Interviewer: A phenylalanine sits amid the strands of this site, with two hydrophobic binder side chains resting against it. The target is a DUF4382 domain-containing protein from Chitinophaga, possibly just one domain of it, and the binder is an 89-residue minibinder.

The target sequence is MLAVTSCKRSGDSAPYNCTSAAMQLQIAGKTVTMRVVNNTLFRSRTDTGKFKLMSLEALSDSVRLVLNIKDGPYEESSLGSDAMQLKTYSFAKGTSNTGGFMVLGVKSGSGYRFADTDTSAITITKISPEDHIISGTYYFEADNRTTIGKGTFTNVCFSSLK

The starting binder is GKYLLKLKVYDVSGDDVELTDDNLVETMEIDIDVDDDVTSVTISFYVEDEDHDISMFLGVINLITLTATVTRLNKQLKNYKVVATLEEL

The predicted pose of the binder on its target:
Amino acid sequence: MLAVTSCKRSGDSAPYNCTSAAMQLQIAGKTVTMRVVNNTLFRSRTDTGKFKLMSLEALSDSVRLVLNIKDGPYEESSLGSDAMQLKTYSFAKGTSNTGGFMVLGVKSGSGYRFADTDTSAITITKISPEDHIISGTYYFEADNRTTIGKGTFTNVCFSSLK
Amino acid sequence: GKYLLKLKVYDVSGDDVELTDDNLVETMEIDIDVDDDVTSVTISFYVEDEDHDISMFLGVINLITLTATVTRLNKQLKNYKVVATLEEL
């Protein structure tokens, strides 16, 4: 008997489990090992287009990171593929550049204070649709550039919602 | 199982609490096709306003009760209400 409902798990009946994953954050002169707790590839259809969205969530004892990639637009015939473009996806507040949005949460009491992201960039350097793994790098500035972070994610498993 | 998640985002920053097409800012549809033993799905999504400010949300979809819980993940410059409907196909 192990039916565990988790509000942070992907669409698997078991908790997220990815033994290949490695993720590190450099922030404030320190290197922090991040534990990936969710990585989901899903599709959205809006009036403006069809997109592949990937959401990667990782935790440490003190911070939470959410990395969001909006890849597209796609024609319907290509939307179902688990492939994504190998490029840099970026965000800059107040511009139309919104495809690589990151959020930093700093643990505060029983919850998180989320920083106000000024810019971010997420680079996909490798993806295997067959093995459902992805690797890349990232960079962000938040709270009027008072908080700056960067790092890597390597061989992170993803679940795909078709 | 197969499900359709529809998300409607309304700008309720004014005094009008009615949810009409006049304050609907985005509709998003997400197909969920998962094994029958999956009981929940977590996604994040975002809304870009006319000034290119991003409001980011985490959605937790309970496939047993057919409910969705949506939580704001960043500083929100506009007061949004998200209406989520989940249909089993």
């Amino acid at each position: 008997m192990l039916a565990v409902t988790s509000c942070k798990r992907s669409g698997d009946s078991a908790p997220y489990n990815c033994t290949s994953a490695a993720m590190q954050l450099q922030i404030a002169g320190k290197t922090v090992t991040m534990r990936v707790v969710n990585n989901t590839l899903f599709r959205s259809r809006t009036d403006t287009g069809k997109f592949k969205l990937m959401s990667l969530e990782a935790l440490s004892d003190s911070v939470r990171l959410v990395l969001n990639i909006k890849d597209g637009p796609y024609e319907e015939s290509s939307l179902g593929s688990d492939a994504m473009q190998l490029k840099t996806y970026s965000f800059a507040k107040g511009t139309s550049n919104t495809g690589g949005f990151m959020v930093l949460g700093v643990k505060s009491g029983s919850g998180y204070r989320f920083a106000d992201t000024d810019t971010s960039a997420i680079t996909i350097t490798k993806i295997s649709p067959e093995d459902h793994i992805i690797s890349g790098t990232y960079y962000f500035e938040a709270d009027n550039r008072t908080t700056i972070g960067k790092g890597t994610f390597t061989n992170v498993c993803f679940s795909s919602l078709k | 199982g197969k499900y359709l998640l529809k998300l409607k985002v309304y700008d309720v920053s004014g005094d009008d609490v009615e949810l009409t097409d006049d304050n609907l800012v985005e509709t998003m549809e997400i197909d969920i096709d998962v094994d029958d033993d999956v009981t929940s799905v977590t996604i994040s999504f975002y809304v870009e306003d006319e000034d290119h400010d991003i409001s980011m949300f985490l959605g937790v979809i309970n496939l047993i009760t057919l409910t969705a819980t949506v939580t704001r993940l960043n500083k929100q410059l506009k007061n949004y209400k998200v209406v989520a409907t989940l249909e089993e196909l």

How do they meet?

Designer: That residue is the target's Phe101, touched by binder Ile54 and Met56. Elsewhere, binder Ile30 and Ile43 lie against target Phe42, and binder Asp31 forms a salt bridge with target Arg45. Every structure and outcome here is computed, and none has been checked by experiment. Each mutant is compared with the reference, the best binder so far.

Interviewer: What happens with histidine 52 to aspartate and methionine 56 to phenylalanine?

Designer: His52 touches the target's Gly94 to Ser96 loop and hydrogen-bonds to its backbone, while Met56 contacts target Val66, Asn68, Phe101 and Val103. Predicted affinity falls sharply, and no reliable binding mode emerges. A rigid ring may not fit where flexible methionine does, though the aspartate could also be responsible.

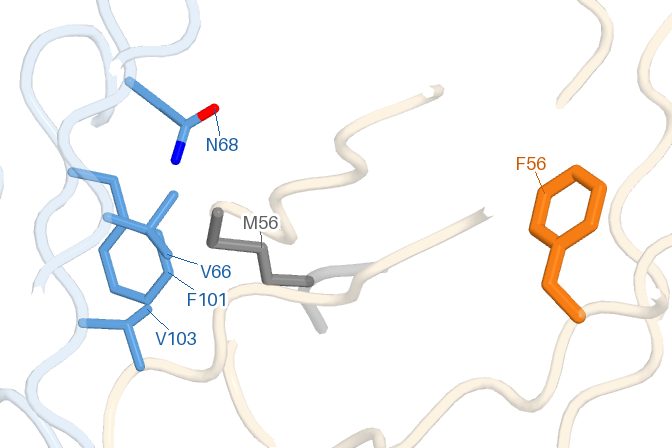
Methionine 56 to phenylalanine, overlaid on the reference pose, with the old side chain gray, the new one orange, and target Val66, Asn68, Phe101 and Val103 blue. The close-ups each come from a single predicted structure, whose polar contacts are dashed; only those that persist from model to model count as bonds in the text.

Interviewer: And threonine 39 to serine with aspartate 53 to asparagine?

Designer: Thr39 has no lasting contact, and Asp53 only grazes target Lys93 and Gly94. The pair is computed to be strongly favorable and becomes the reference. Ser39 hydrogen-bonds to the target backbone at Gly11 and Ser13, while Asn53 has no steady partner. Binder Val34 also reaches target Leu161. The smaller serine may settle closer, but removing a negative charge could matter too.

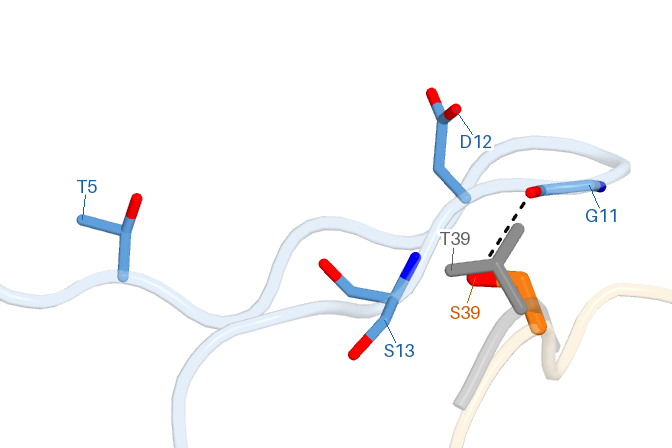
Threonine 39 to serine, beside target Gly11, Asp12 and Ser13.

Interviewer: What about serine 39 to aspartate and tyrosine 46 to phenylalanine?

Designer: Ser39 makes those backbone bonds, and Tyr46 leans on target Asn68 and Phe101. This mutant is predicted to be harmful. Phe46 touches more of the target, but Asp39 keeps only the packing against Gly11. Aspartate lacks serine's hydroxyl donor and brings a like charge near target Asp12, which may explain the loss.

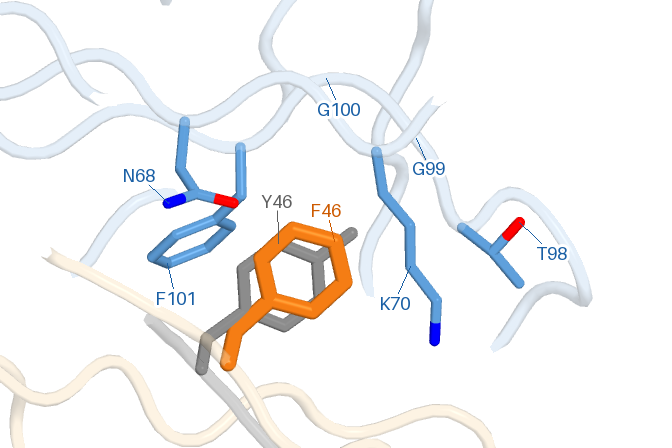
Tyrosine 46 to phenylalanine, near target Asn68, Lys70, Thr98 and Phe101.

Interviewer: How do glutamate 26 to serine and glutamate 29 to tyrosine fare?

Designer: Glu26 brushes target Thr46, and Glu29 pairs backbone to backbone with target Arg45. Together they are predicted to destabilize the complex severely, leaving the binder's placement uncertain. Tyrosine could make the same backbone bond, so the contacts don't explain this.

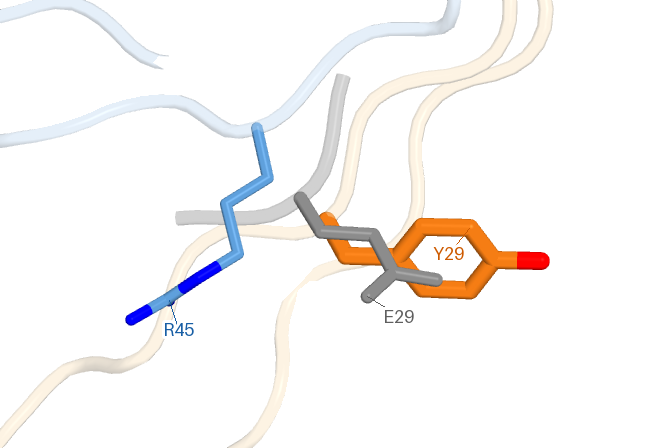
Glutamate 29 to tyrosine, overlaid on the reference pose beside target Arg45.

Interviewer: Suppose we take tyrosine 46 to tryptophan and aspartate 51 to tyrosine.

Designer: Tyr46 rests on target Asn68 and Phe101, and Asp51 hardly reaches target Gly94. The combination is predicted to be highly deleterious, with no dependable pose. Both substitutions add bulk, so crowding is plausible at either position.

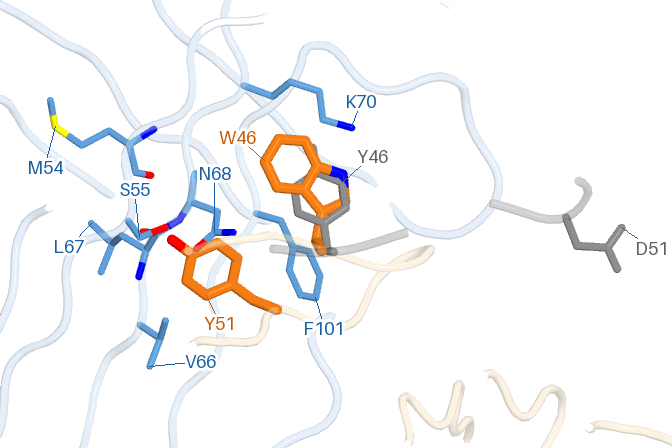
Tyrosine 46 to tryptophan and aspartate 51 to tyrosine, overlaid on the reference pose near target Ser55, Asn68, Lys70 and Phe101.

Interviewer: And glutamate 29 to leucine with phenylalanine 45 to leucine?

Designer: Glu29 has its backbone bond to target Arg45, and Phe45 just skims target Asn68. Here predicted affinity falls steeply. Leu29 keeps the bond and Leu45 makes no stable contact, but the binder shifts, losing backbone bonds from its Asp33 to target Leu161 and its Ser44 to target Ser55. Phe45 may support the binder's own fold, although neither substitution is isolated.

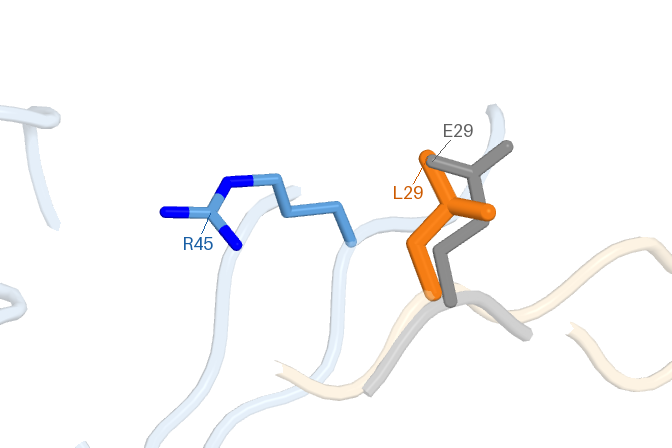
Glutamate 29 to leucine, beside target Arg45.

Interviewer: What comes of aspartate 33 to leucine and phenylalanine 45 to glutamine?

Designer: Asp33 bonds to the backbone of target Leu161 and lies against Lys162, while Phe45 has only its faint contact. The result is computed to be very unfavorable, and no convincing complex forms. Losing an acid near a lysine could hurt, as could replacing the Phe45 ring with a polar group.

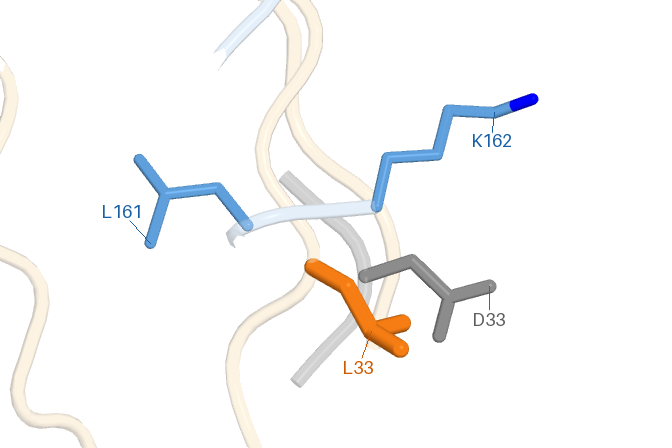
Aspartate 33 to leucine, overlaid on the reference pose beside target Leu161 and Lys162.

Interviewer: How about valine 41 to phenylalanine and threonine 42 to glutamate?

Designer: Val41 touches target Leu161, and Thr42 makes backbone hydrogen bonds with target Asn38 and Thr40. These are predicted to be very harmful, and the binder finds no clear position. Threonine's branched side chain suits a strand, so a long, charged replacement might disturb the pairing. The added ring is another suspect.

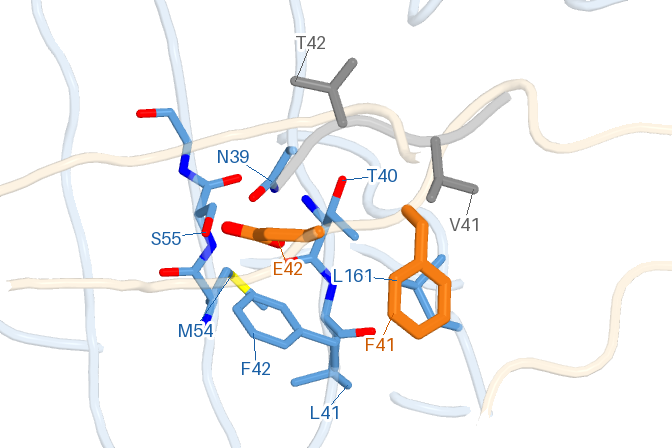
Valine 41 to phenylalanine and threonine 42 to glutamate, overlaid on the reference pose near target Thr40, Phe42, Ser55 and Leu161.

Interviewer: Then what of valine 41 to phenylalanine with glutamate 29 to glutamine?

Designer: The original residues contact target Leu161 and Arg45, respectively. This mutant is predicted to be neutral, so the reference stays. Phe41 and Gln29 preserve both contacts. Since the ring can be accommodated, glutamate at binder position 42 is the likelier problem in the previous mutant.

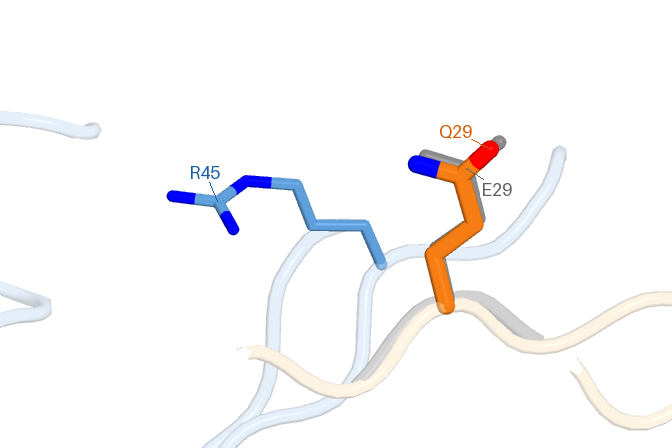
Glutamate 29 to glutamine, beside target Arg45.

Interviewer: What do tyrosine 46 to proline and lysine 81 to glutamate do?

Designer: Tyr46 lies on target Asn68 and Phe101, whereas Lys81 has no regular target contact. Predicted affinity rises, and this becomes the reference. Pro46 touches target Leu53, and Glu81 still has no partner. A compact, rigid residue may suit this spot, but the charge reversal could contribute, and some contacts disappear, including that of binder Met56 with target Val66.

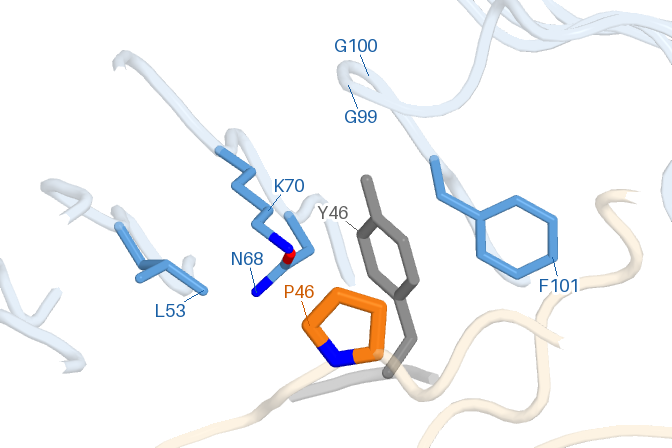
Tyrosine 46 to proline, near target Leu53, Asn68, Lys70 and Phe101.

Interviewer: And glutamine 76 to glycine with glutamate 88 to glutamine?

Designer: Neither original residue steadily touches the target. The pair is predicted to destabilize the complex greatly. The replacements make no contact either, yet binder Ser44 loses its backbone bond to target Asn68, and binder Leu73 leaves target Val66. The effect seems indirect, perhaps because glycine loosens the loop carrying Leu73.

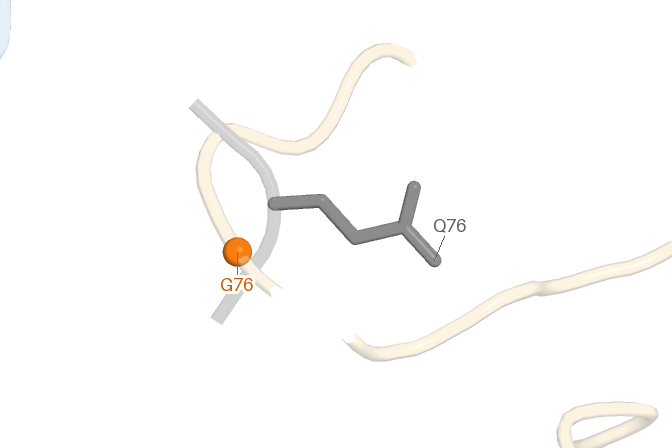
Glutamine 76 to glycine, with no target residue close enough to draw.

Interviewer: What about histidine 52 to glycine and isoleucine 64 to valine?

Designer: His52 sits against target Thr95 and Ser96, while Ile64 has no consistent contact. These are predicted to be harmless, without displacing the reference. Gly52 merely grazes target Phe91, Val64 stays unengaged, and binder Asn74 picks up target Val103. The histidine's contacts appear dispensable here.

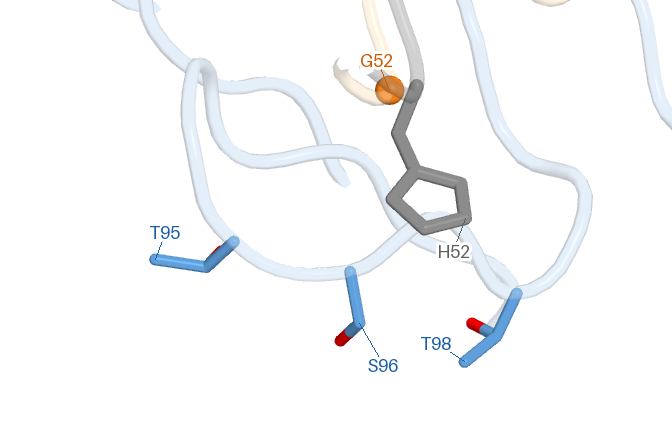
Histidine 52 to glycine, beside target Thr95, Ser96 and Thr98.

Interviewer: How does serine 39 to threonine go with leucine 58 to arginine?

Designer: In this reference, Ser39 only brushes target Asp12 and Ser13, and Leu58 is at the fringe of target Glu57 and Arg64. Predicted affinity holds about level. Thr39 has no stable contact. Arg58 forms a salt bridge with Glu57 but also approaches Arg64, so attraction and repulsion may cancel.

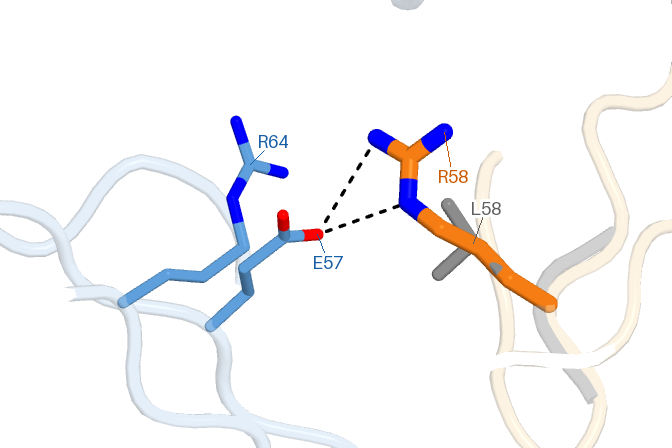
Leucine 58 to arginine, near target Glu57 and Arg64.

Interviewer: And leucine 58 to arginine with isoleucine 54 to glycine?

Designer: Leu58 has those same faint contacts, while Ile54 nestles against target Phe91, Thr98 and Phe101. The net effect is computed to be neutral. Arg58 again meets both charges, and Gly54 scarcely reaches the rings. Binder Pro46 now contacts target Asn68 and Phe101, which may compensate.

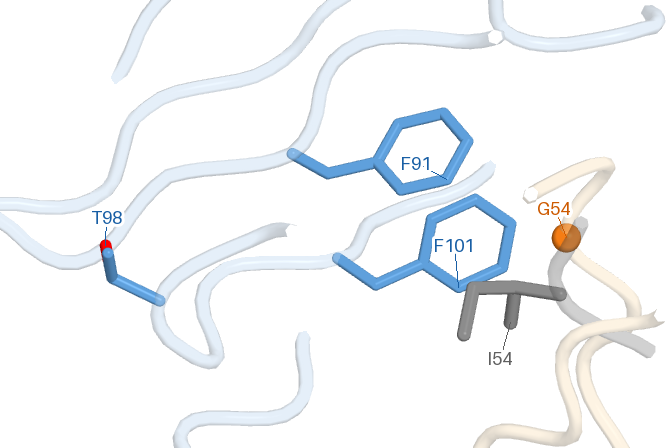
Isoleucine 54 to glycine, beside target Phe91, Thr98 and Phe101.

Interviewer: What if isoleucine 54 to glycine comes with glycine 1 to arginine?

Designer: Ile54 covers that same patch, and Gly1 has no steady contact. This too is predicted to be harmless, and the reference stands. Arg1 finds no partner, Gly54 gives up most of the packing, and Pro46 again meets target Phe101. The repeat suggests the interface can adjust to losing the isoleucine.

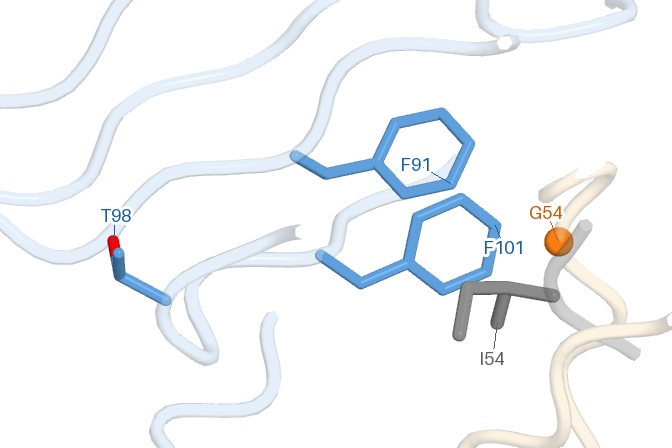
Isoleucine 54 to glycine in this mutant, with target Phe91, Thr98 and Phe101.

Interviewer: Which design comes out best overall?

Designer: The one carrying threonine 39 to serine, aspartate 53 to asparagine, tyrosine 46 to proline and lysine 81 to glutamate. Its predicted affinity is far above that of the start, and its modelled interface is confident.

Its sequence is GKYLLKLKVYDVSGDDVELTDDNLVETMEIDIDVDDDVSSVTISFPVEDEDHNISMFLGVINLITLTATVTRLNKQLKNYEVVATLEEL

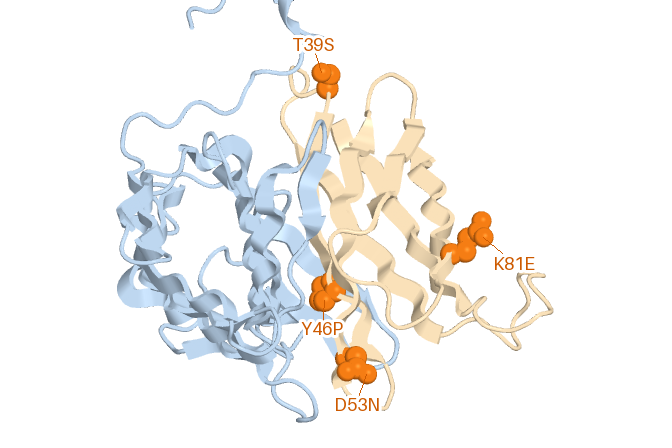
The final complex, with the target pale blue, the binder pale orange, and side chains that differ from the start as orange spheres.

Interviewer: So what does this target want from a binder?

Designer: The predictions favor strands that hydrogen-bond through their backbones: binder Glu29 with target Arg45, Asp33 with Leu161, Thr42 with Asn38 and Thr40, and Ser44 with Ser55 and Asn68. Around these, the best design puts hydrophobic side chains on hydrophobic partners: binder Ile30 and Ile43 on target Phe42, Val34 and Val41 on Leu161, Met56 on Phe101 and Val103, and Leu73 on Val66 and Phe114. Binder Asp31 supplies an acid for target Arg45.

They also favor a small, uncharged residue at binder position 39 and proline at 46, while positions 41, 52, 54 and 58 show some latitude. They argue against glutamate at 42, larger rings at 46 or 56, glycine at 76, and replacing Phe45. Because all substitutions come in pairs, each of those preferences remains an inference.